Designing a minibinder against a Bacillota peptidoglycan-binding domain-containing protein

The target is a peptidoglycan-binding domain-containing protein from Bacillota, and the sequence used here may be just one domain of it. The site spans helical surface and the neighbouring loops, mixing hydrophobic side chains with polar and charged ones. The binder is a helical miniprotein of 89 residues.

Target sequence: MLLQFGDRGDNVRYLQYGLHILCCSPNGFDGEFGNGTLTAVKKFQSKYGLVSDGIVGDTTWNTLKNEIATIQAQLNKKGCNVGTVDGIAGPA

Starting binder: SKELINRFIAAFNKMPPELKAYVAMILFNAAKVYEDAESEEASDEAANKLISIVEKAKSLEEIAKEYDKFSDDEKKQLGKFFLEVLDSQ

Predicted structure:
């Protein structure tokens, strides 16, 4: 996976939703990797002890998905039924 | 309060599945992130605002926009409130 400034598409939109859930708001969910998403990625990377370069490679992407999947699993265990434990947030 | 918990559950259960999942994840993460905070008491004011957002929201973007208006302290309180909701089930 490689997502960076200037990219667009569904994977950018999924990134934006996941970042928001993890308290790193990208200031929108338009599927466009702009300044808001760049800032949010850097904040996420710093928070999780990653290189804070604002580039979403495999390490950053998998870290995000693992955190979301953990939340999904814990909520499902508590009976909230938040769907498949796949680490992906937002409209399917 | 028990009244607010019941109001939240009613509003939450009316949401489409994708909105329910999103709201649950945001609030659970808030509870997880702020779990060690000592000023942890749930606020009726914050809970009332959250319930109103959940009752009116039609999209993930609407929820996210309104949720971002809460301060960090309010998000801590909402996380604690959501744990009370989960424990009431």
């Amino acid at each position: 996976m490689l997502l960076q400034f200037g990219d667009r598409g569904d994977n950018v939109r999924y990134l934006q939703y996941g970042l928001h859930i993890l308290c790193c708001s990208p200031n929108g969910f338009d599927g466009e990797f702009g300044n808001g998403t760049l800032t949010a990625v850097k904040k996420f990377q710093s928070k999780y002890g990653l290189v804070s370069d604002g580039i979403v490679g495999d390490t950053t992407w998998n870290t995000l998905k693992n955190e979301i999947a953990t939340i999904q699993a814990q909520l499902n265990k508590k009976g909230c039924n938040v769907g498949t434990v796949d680490g992906i947030a937002g409209p399917a | 309060s028990k009244e607010l918990i019941n109001r939240f559950i009613a509003a939450f259960n009316k949401m489409p599945p994708e909105l329910k999942a999103y709201v649950a994840m945001i609030l659970f993460n808030a509870a997880k992130v702020y779990e060690d905070a000592e000023s942890e008491e749930a606020s009726d004011e914050a809970a009332n605002k959250l319930i109103s957002i959940v009752e009116k929201a039609k999209s993930l973007e609407e929820i996210a926009k309104e949720y971002d208006k809460f301060s960090d302290d309010e998000k801590k309180q909402l996380g604690k409130f959501f744990l009370e909701v989960l424990d009431s089930q």

All structures and outcomes described here are computed from models of the interface, not measured.

At the start, helix 2 of the binder lays M25 and F28 against a patch that includes target I71 and L75. Further along that helix, N29 hydrogen bonds to the backbone of target I21, and K32 forms a salt bridge with target E67. From binder helix 4, L60, E61 and A64 reach the area around target Y17 and F29, while D68 hydrogen bonds to target H20 and S25. Each round mutates the template, meaning the best design so far, and is judged against it. Mutations always refer to the binder.

Round 1 makes A10->S, and predicted binding is essentially unchanged. This helix 1 position has no lasting contact with the target as either alanine or serine, so the added hydroxyl has no partner there. The starting design remains the template.

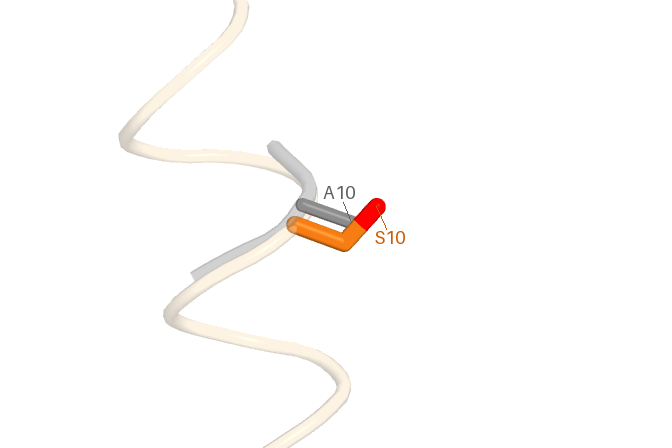
A10->S, with no target residue near enough to draw; close-ups show the old side chain in gray, the new one in orange and target residues in blue. Each close-up shows one of several predicted models, with close polar atoms joined by dashes; the discussion ignores those that don't recur across predictions.

In round 2, N29->Y/D68->N reduces predicted binding. The tyrosine reaches target C23 and hydrogen bonds to target K47 and Y48, but gives up the bond to the backbone of target I21. Binder F28 also loses touch with target I71. At position 68, asparagine keeps the bonds to target H20 and S25 but removes the charge. Either mutation could be responsible, and the new hydrogen bonds evidently do not make up the cost. Neither is kept.

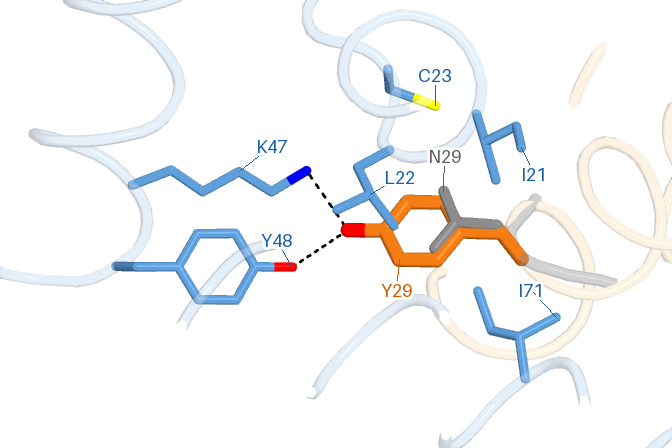
N29->Y among target I21, L22, C23, K47, Y48 and I71.

With I26->Y in round 3, predicted binding is reduced. The helix 2 isoleucine rests against target I21, and the tyrosine adds contact with target H20. Meanwhile binder L60 comes away from target G90 and P91. The large ring may shift how the binder sits, and the template keeps its isoleucine.

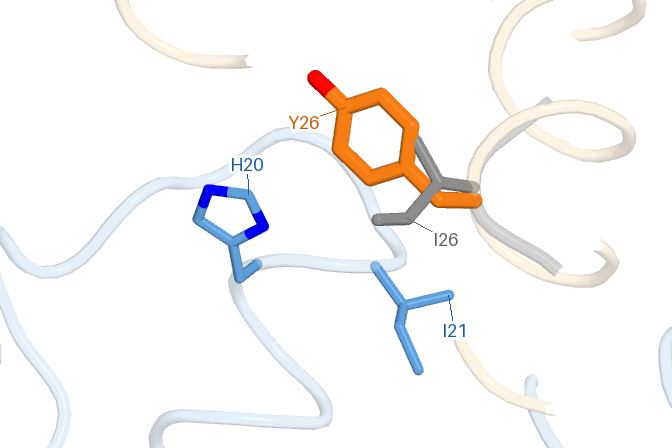
I26->Y beside target H20 and I21.

Round 4 tries V33->A, which reduces predicted binding. The valine, on helix 2, only grazes target K47, and alanine makes no lasting contact. So small a loss hardly explains the result, though valine might also support the binder's own packing. It stays in place.

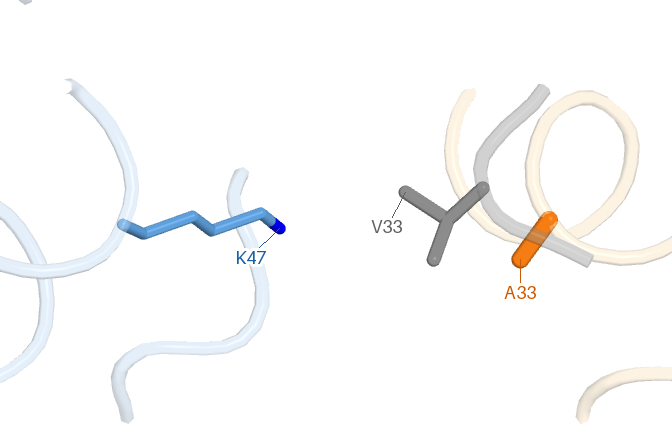
V33->A near target K47.

Round 5 pairs Y22->H/I26->M, and predicted binding is greatly improved. Histidine retains the tyrosine's contacts with target Y17 and I21 and its hydrogen bond to target H20, and now also lies against that histidine. Methionine only brushes target H20 and I21. Binder L60 trades target G90 and P91 for target F29, and binder A24 leaves target L75. A smaller ring next to a flexible, unbranched side chain may let helix 2 settle more comfortably, although the gain cannot be assigned to either mutation. This design becomes the template.

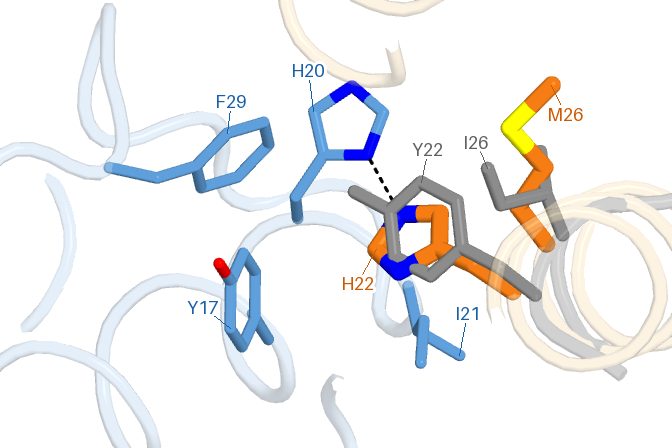
Y22->H/I26->M with target Y17, H20, I21 and F29.

L60->I follows in round 6 and improves predicted binding. On helix 4, isoleucine holds the leucine's contacts with target Y17 and F29 and adds target P91, while binder F12 now meets target C80. The two side chains are the same size and both hydrophobic, so the benefit probably lies in shape, with isoleucine better matching this group of rings. I60 is carried forward.

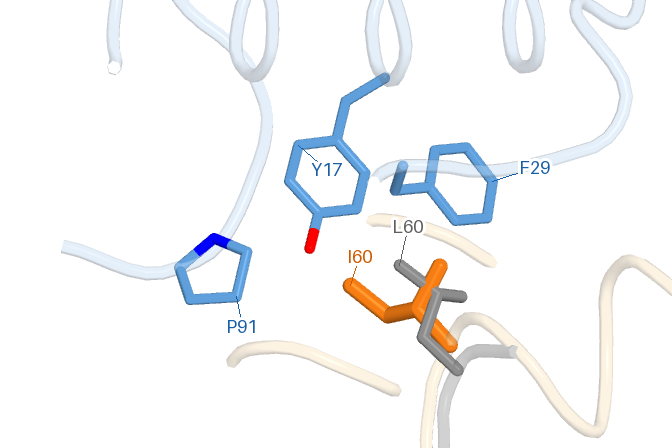
L60->I against target Y17, F29 and P91.

In round 7, N29->D/K32->R leaves predicted binding reduced. Aspartate stays against target I21, L22 and I71, but lacks the amide NH2 that can donate a hydrogen bond to the target backbone, and that bond disappears. Binder K32, which in this template bonds to target Q74, gives way to an arginine that forms a salt bridge with target E67 and touches target I71. Plausibly, an unsatisfied charge among hydrophobic residues costs more than the salt bridge returns, but the mutations are not tested separately. Both are dropped.

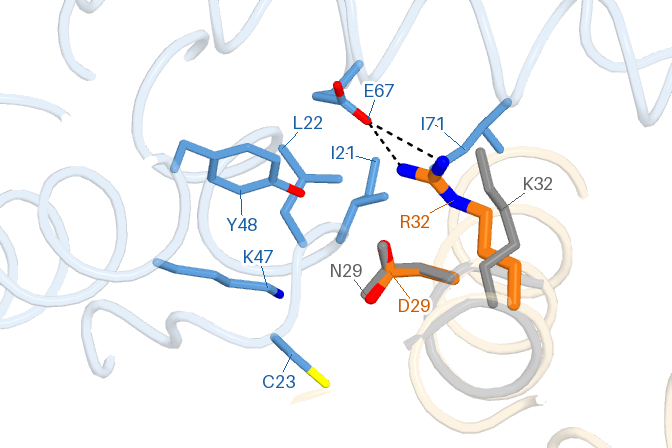
N29->D/K32->R amid target I21, L22, C23, K47, Y48, E67 and I71.

Round 8 combines F28->L/Y67->F/D68->N, and predicted binding is sharply reduced. The complex can no longer be modelled with confidence, so the new contacts are unknown. In the template, binder F28 spreads across target I71, Q74, L75 and K78, binder Y67 skims target H20, and binder D68 bonds to target H20 and S25. Shrinking the phenylalanine and neutralizing the aspartate could weaken separate parts of the interface at once. The template stands.

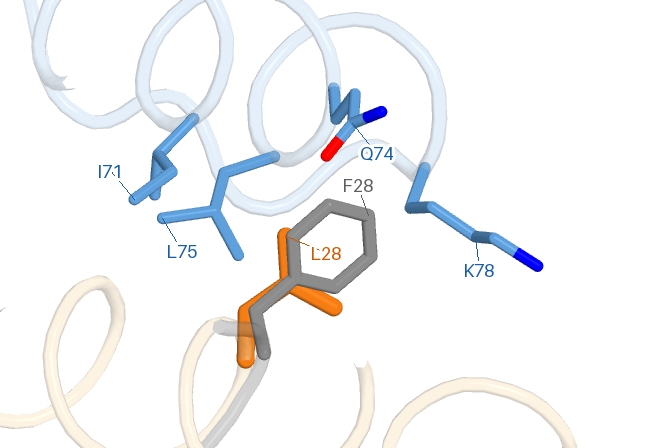
F28->L with target I71, Q74, L75 and K78.

After H22->Y/D44->E/D87->E in round 9, predicted binding is about the same. Tyrosine keeps the histidine's contacts and adds a hydrogen bond to the backbone of target Y17, and binder M25 extends to target Q72 and A89. Positions 44 and 87, on helices 3 and 5, remain clear of the target. Either ring therefore seems acceptable at position 22, which hints that M26 matters in the round 5 gain without proving it. The template retains H22.

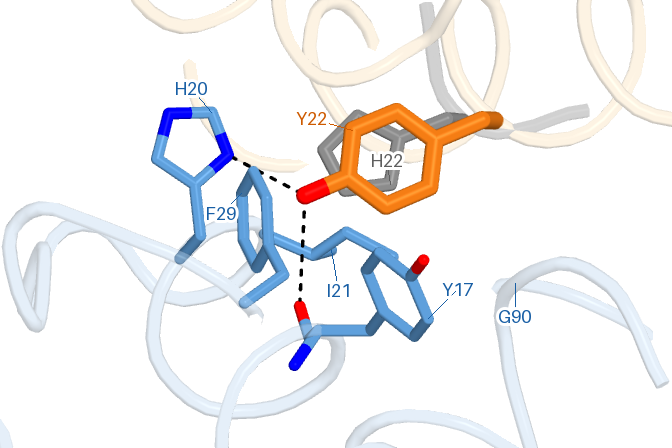
H22->Y with target Y17, H20, I21, F29 and G90.

Round 10 makes S52->E, leaving predicted binding effectively unchanged. Neither side chain engages the target from this spot on helix 3, so the added charge appears to matter little. The mutation is not kept.

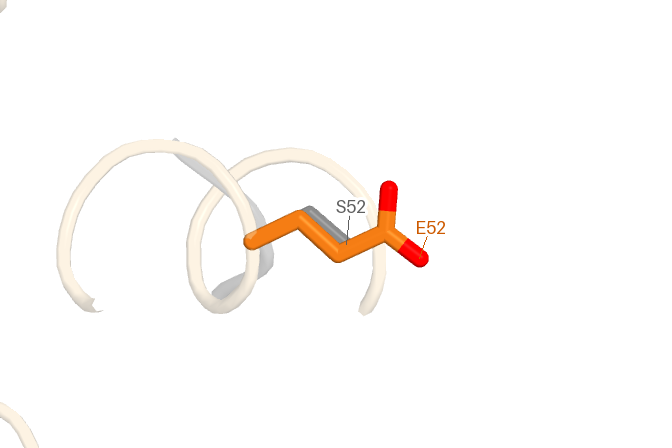
S52->E, with no target residue close enough to show.

E18->D/A31->G/E41->K, in round 11, improves predicted binding. The shorter aspartate on helix 2 still touches target P91. Position 31 on the same helix and position 41 in a loop have no lasting target contact before or after. Binder N29 loses some packing against target I21 but keeps its backbone hydrogen bond. These contacts do not explain the gain, which could come from overall charge or a subtle change in the helix. All three mutations enter the template.

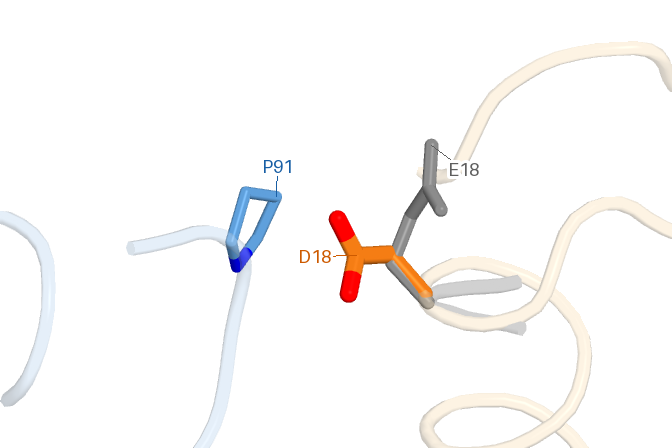
E18->D next to target P91.

Round 12 tests D18->I alone, and predicted binding is reduced. Isoleucine also touches target P91, while binder M25 gains target Q72 and binder M26 sits closer against target H20. The contacts offer no clear cause. One possibility is that this position is exposed enough to prefer an acidic side chain to a hydrophobic one. D18 stays.

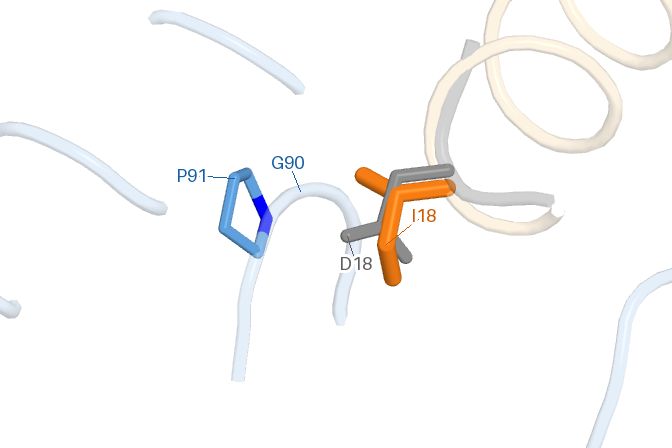
D18->I near target G90 and P91.

In round 13, M26->R/F28->Y/D68->I brings a large reduction in predicted binding. Arginine lies against target H20 and I21 and hydrogen bonds to the histidine. Tyrosine at position 28 keeps target I71, Q74 and L75 but loses target K78. Isoleucine cannot replace the aspartate's hydrogen bonds to target H20 and S25, and binder A64 loses target H20 as well. The missing polar anchor is a likely contributor, though all three mutations alter the interface. None is adopted.

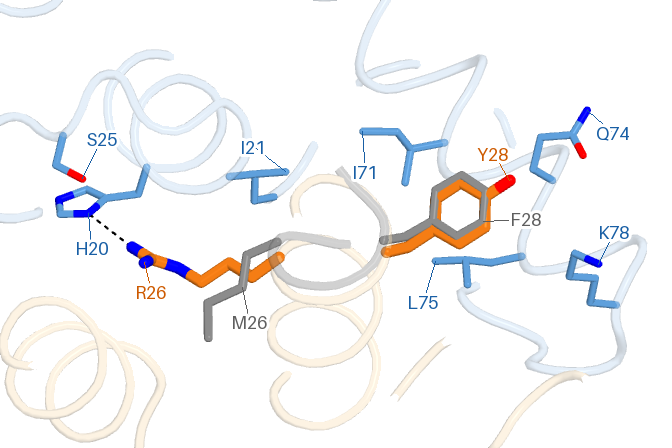
F28->Y/M26->R with target H20, I21, S25, I71, Q74, L75 and K78.

Predicted binding with F12->M/E35->R/D68->F, in round 14, is greatly reduced. None of the new side chains holds a contact with the target. Position 12 lets go of target C80, position 35 loses its faint touch on target Q74 and K78, and position 68 forfeits its bonds to target H20 and S25. A new hydrogen bond from binder E61 to target Y17 does not compensate. The result again suggests that position 68 needs a polar side chain, with the same caveat about combined mutations. The template is retained.

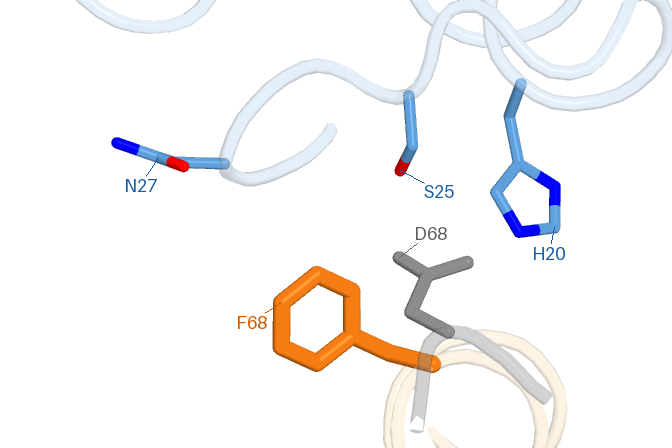
D68->F near target H20, S25 and N27.

Round 15 introduces E35->Q/K75->E and reduces predicted binding. Glutamine loses the glutamate's marginal contact with target Q74 and K78, and binder F28 also slips off target K78. Position 75, on binder helix 5, just grazes target C23 with either charge. E35 may help hold the target lysine near F28 by electrostatic attraction, but the charge reversal at 75 could also matter. Both mutations are discarded.

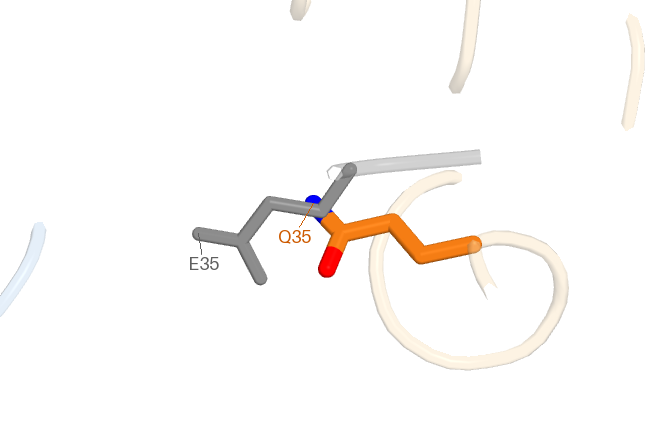
E35->Q, with the old binder laid onto the new pose and no target residue near enough to draw.

With M25->F/M26->F in round 16, predicted binding is strongly reduced. F25 keeps the methionine's contacts with target I21, I71 and L75 and adds target I68, Q72, V82 and V85, while F26 presses against target H20 and I21. Elsewhere, binder F12 leaves target C80, binder D18 and I60 both leave target P91, and binder D18 ends up near the like charge of target D86. The rigid rings seem to gain local contact by displacing the rest of the binder. The methionines remain.

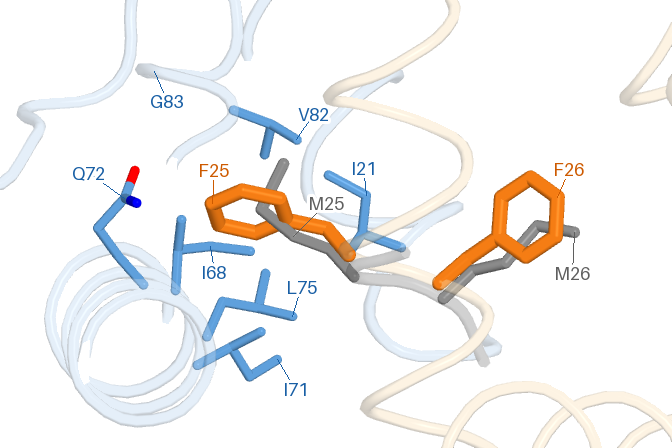
M25->F/M26->F among target I21, I68, I71, Q72, L75, V82 and G83.

Round 17 makes M26->I/K41->S/I60->P, which reduces predicted binding. Isoleucine sits more firmly against target H20 and I21 than methionine does, position 41 stays away from the target, and proline preserves the contacts with target Y17, F29 and P91. Lost contacts are therefore not an evident cause. Proline may strain helix 4, or reversing the round 5 mutation at position 26 may undo some of that gain. The template does not change.

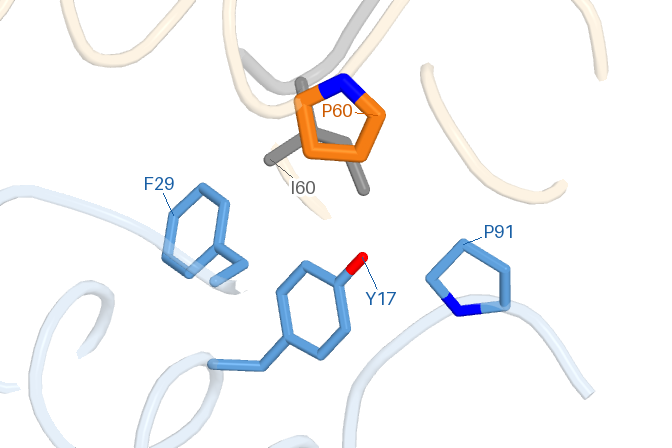
I60->P against target Y17, F29 and P91.

H22->M in round 18 reduces predicted binding. Methionine touches target Y17, I21 and F29, but loses both the packing and the hydrogen bond with target H20, even as binder M26 moves in against target H20 and I21. Histidine and tyrosine each supply that bond, so a ring with a polar group appears to suit position 22 better than hydrophobic bulk alone. H22 is kept.

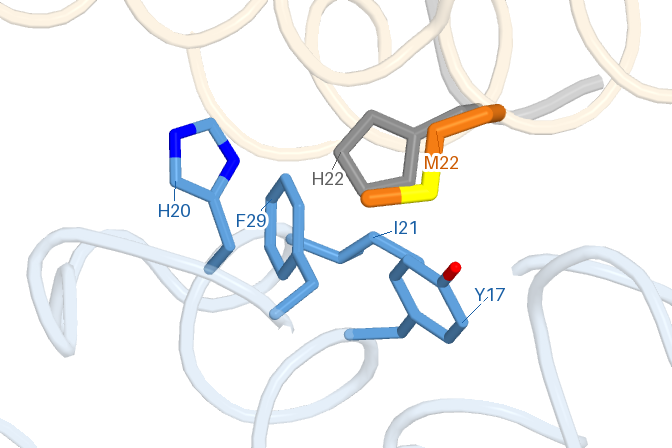
H22->M with target Y17, H20, I21 and F29.

The best design overall is the round 11 template, which differs from the start by E18->D/Y22->H/I26->M/A31->G/E41->K/L60->I. Its predicted binding is greatly improved over the starting design, and its interface is modelled with confidence.

Final binder: SKELINRFIAAFNKMPPDLKAHVAMMLFNAGKVYEDAESEKASDEAANKLISIVEKAKSIEEIAKEYDKFSDDEKKQLGKFFLEVLDSQ

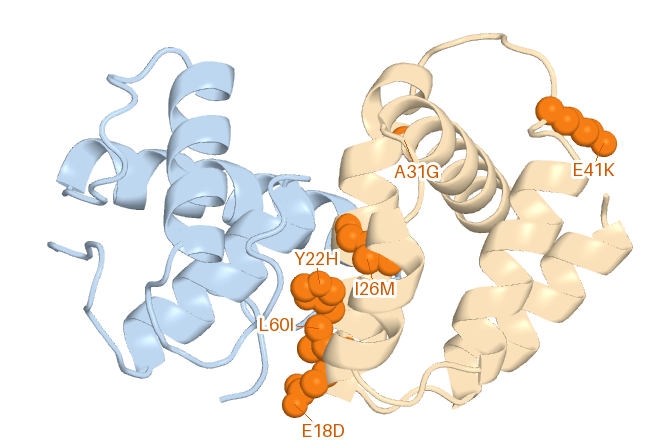
The whole final complex, with the target in pale blue, the binder in pale orange and the side chains that differ from the start as orange spheres.

On this target, the predictions favor hydrophobic coverage of target I21, I71 and L75, with a flexible methionine at binder position 25 and phenylalanine at 28. Binder F82 adds to this at target L75, and binder A21 and F12 reach target V82 and C80. At binder position 60, isoleucine is preferred to leucine against target Y17, F29 and P91, with binder E61 and A64 alongside.

The favored polar contacts centre on target H20. They come from histidine or tyrosine at binder position 22 and aspartate at 68, which also bonds to target S25. Binder N29 supplies a hydrogen bond to the backbone of target I21, and binder K32 pairs with target E67. The evidence for binder positions 25, 28, 29, 32 and 68 comes only from combined mutations, so it is less certain than that for 22 and 60.

The predictions also favor methionine in light contact at binder position 26, aspartate over isoleucine at 18, and valine over alanine at 33. They argue against aromatic rings at 25 and 26, hydrophobic replacements at 68, and giving up the hydrogen bonds at 22 and 29. Extra contacts often accompany reduced predicted binding here, so side chains that fit without disturbing the rest of the interface appear to be the better choice.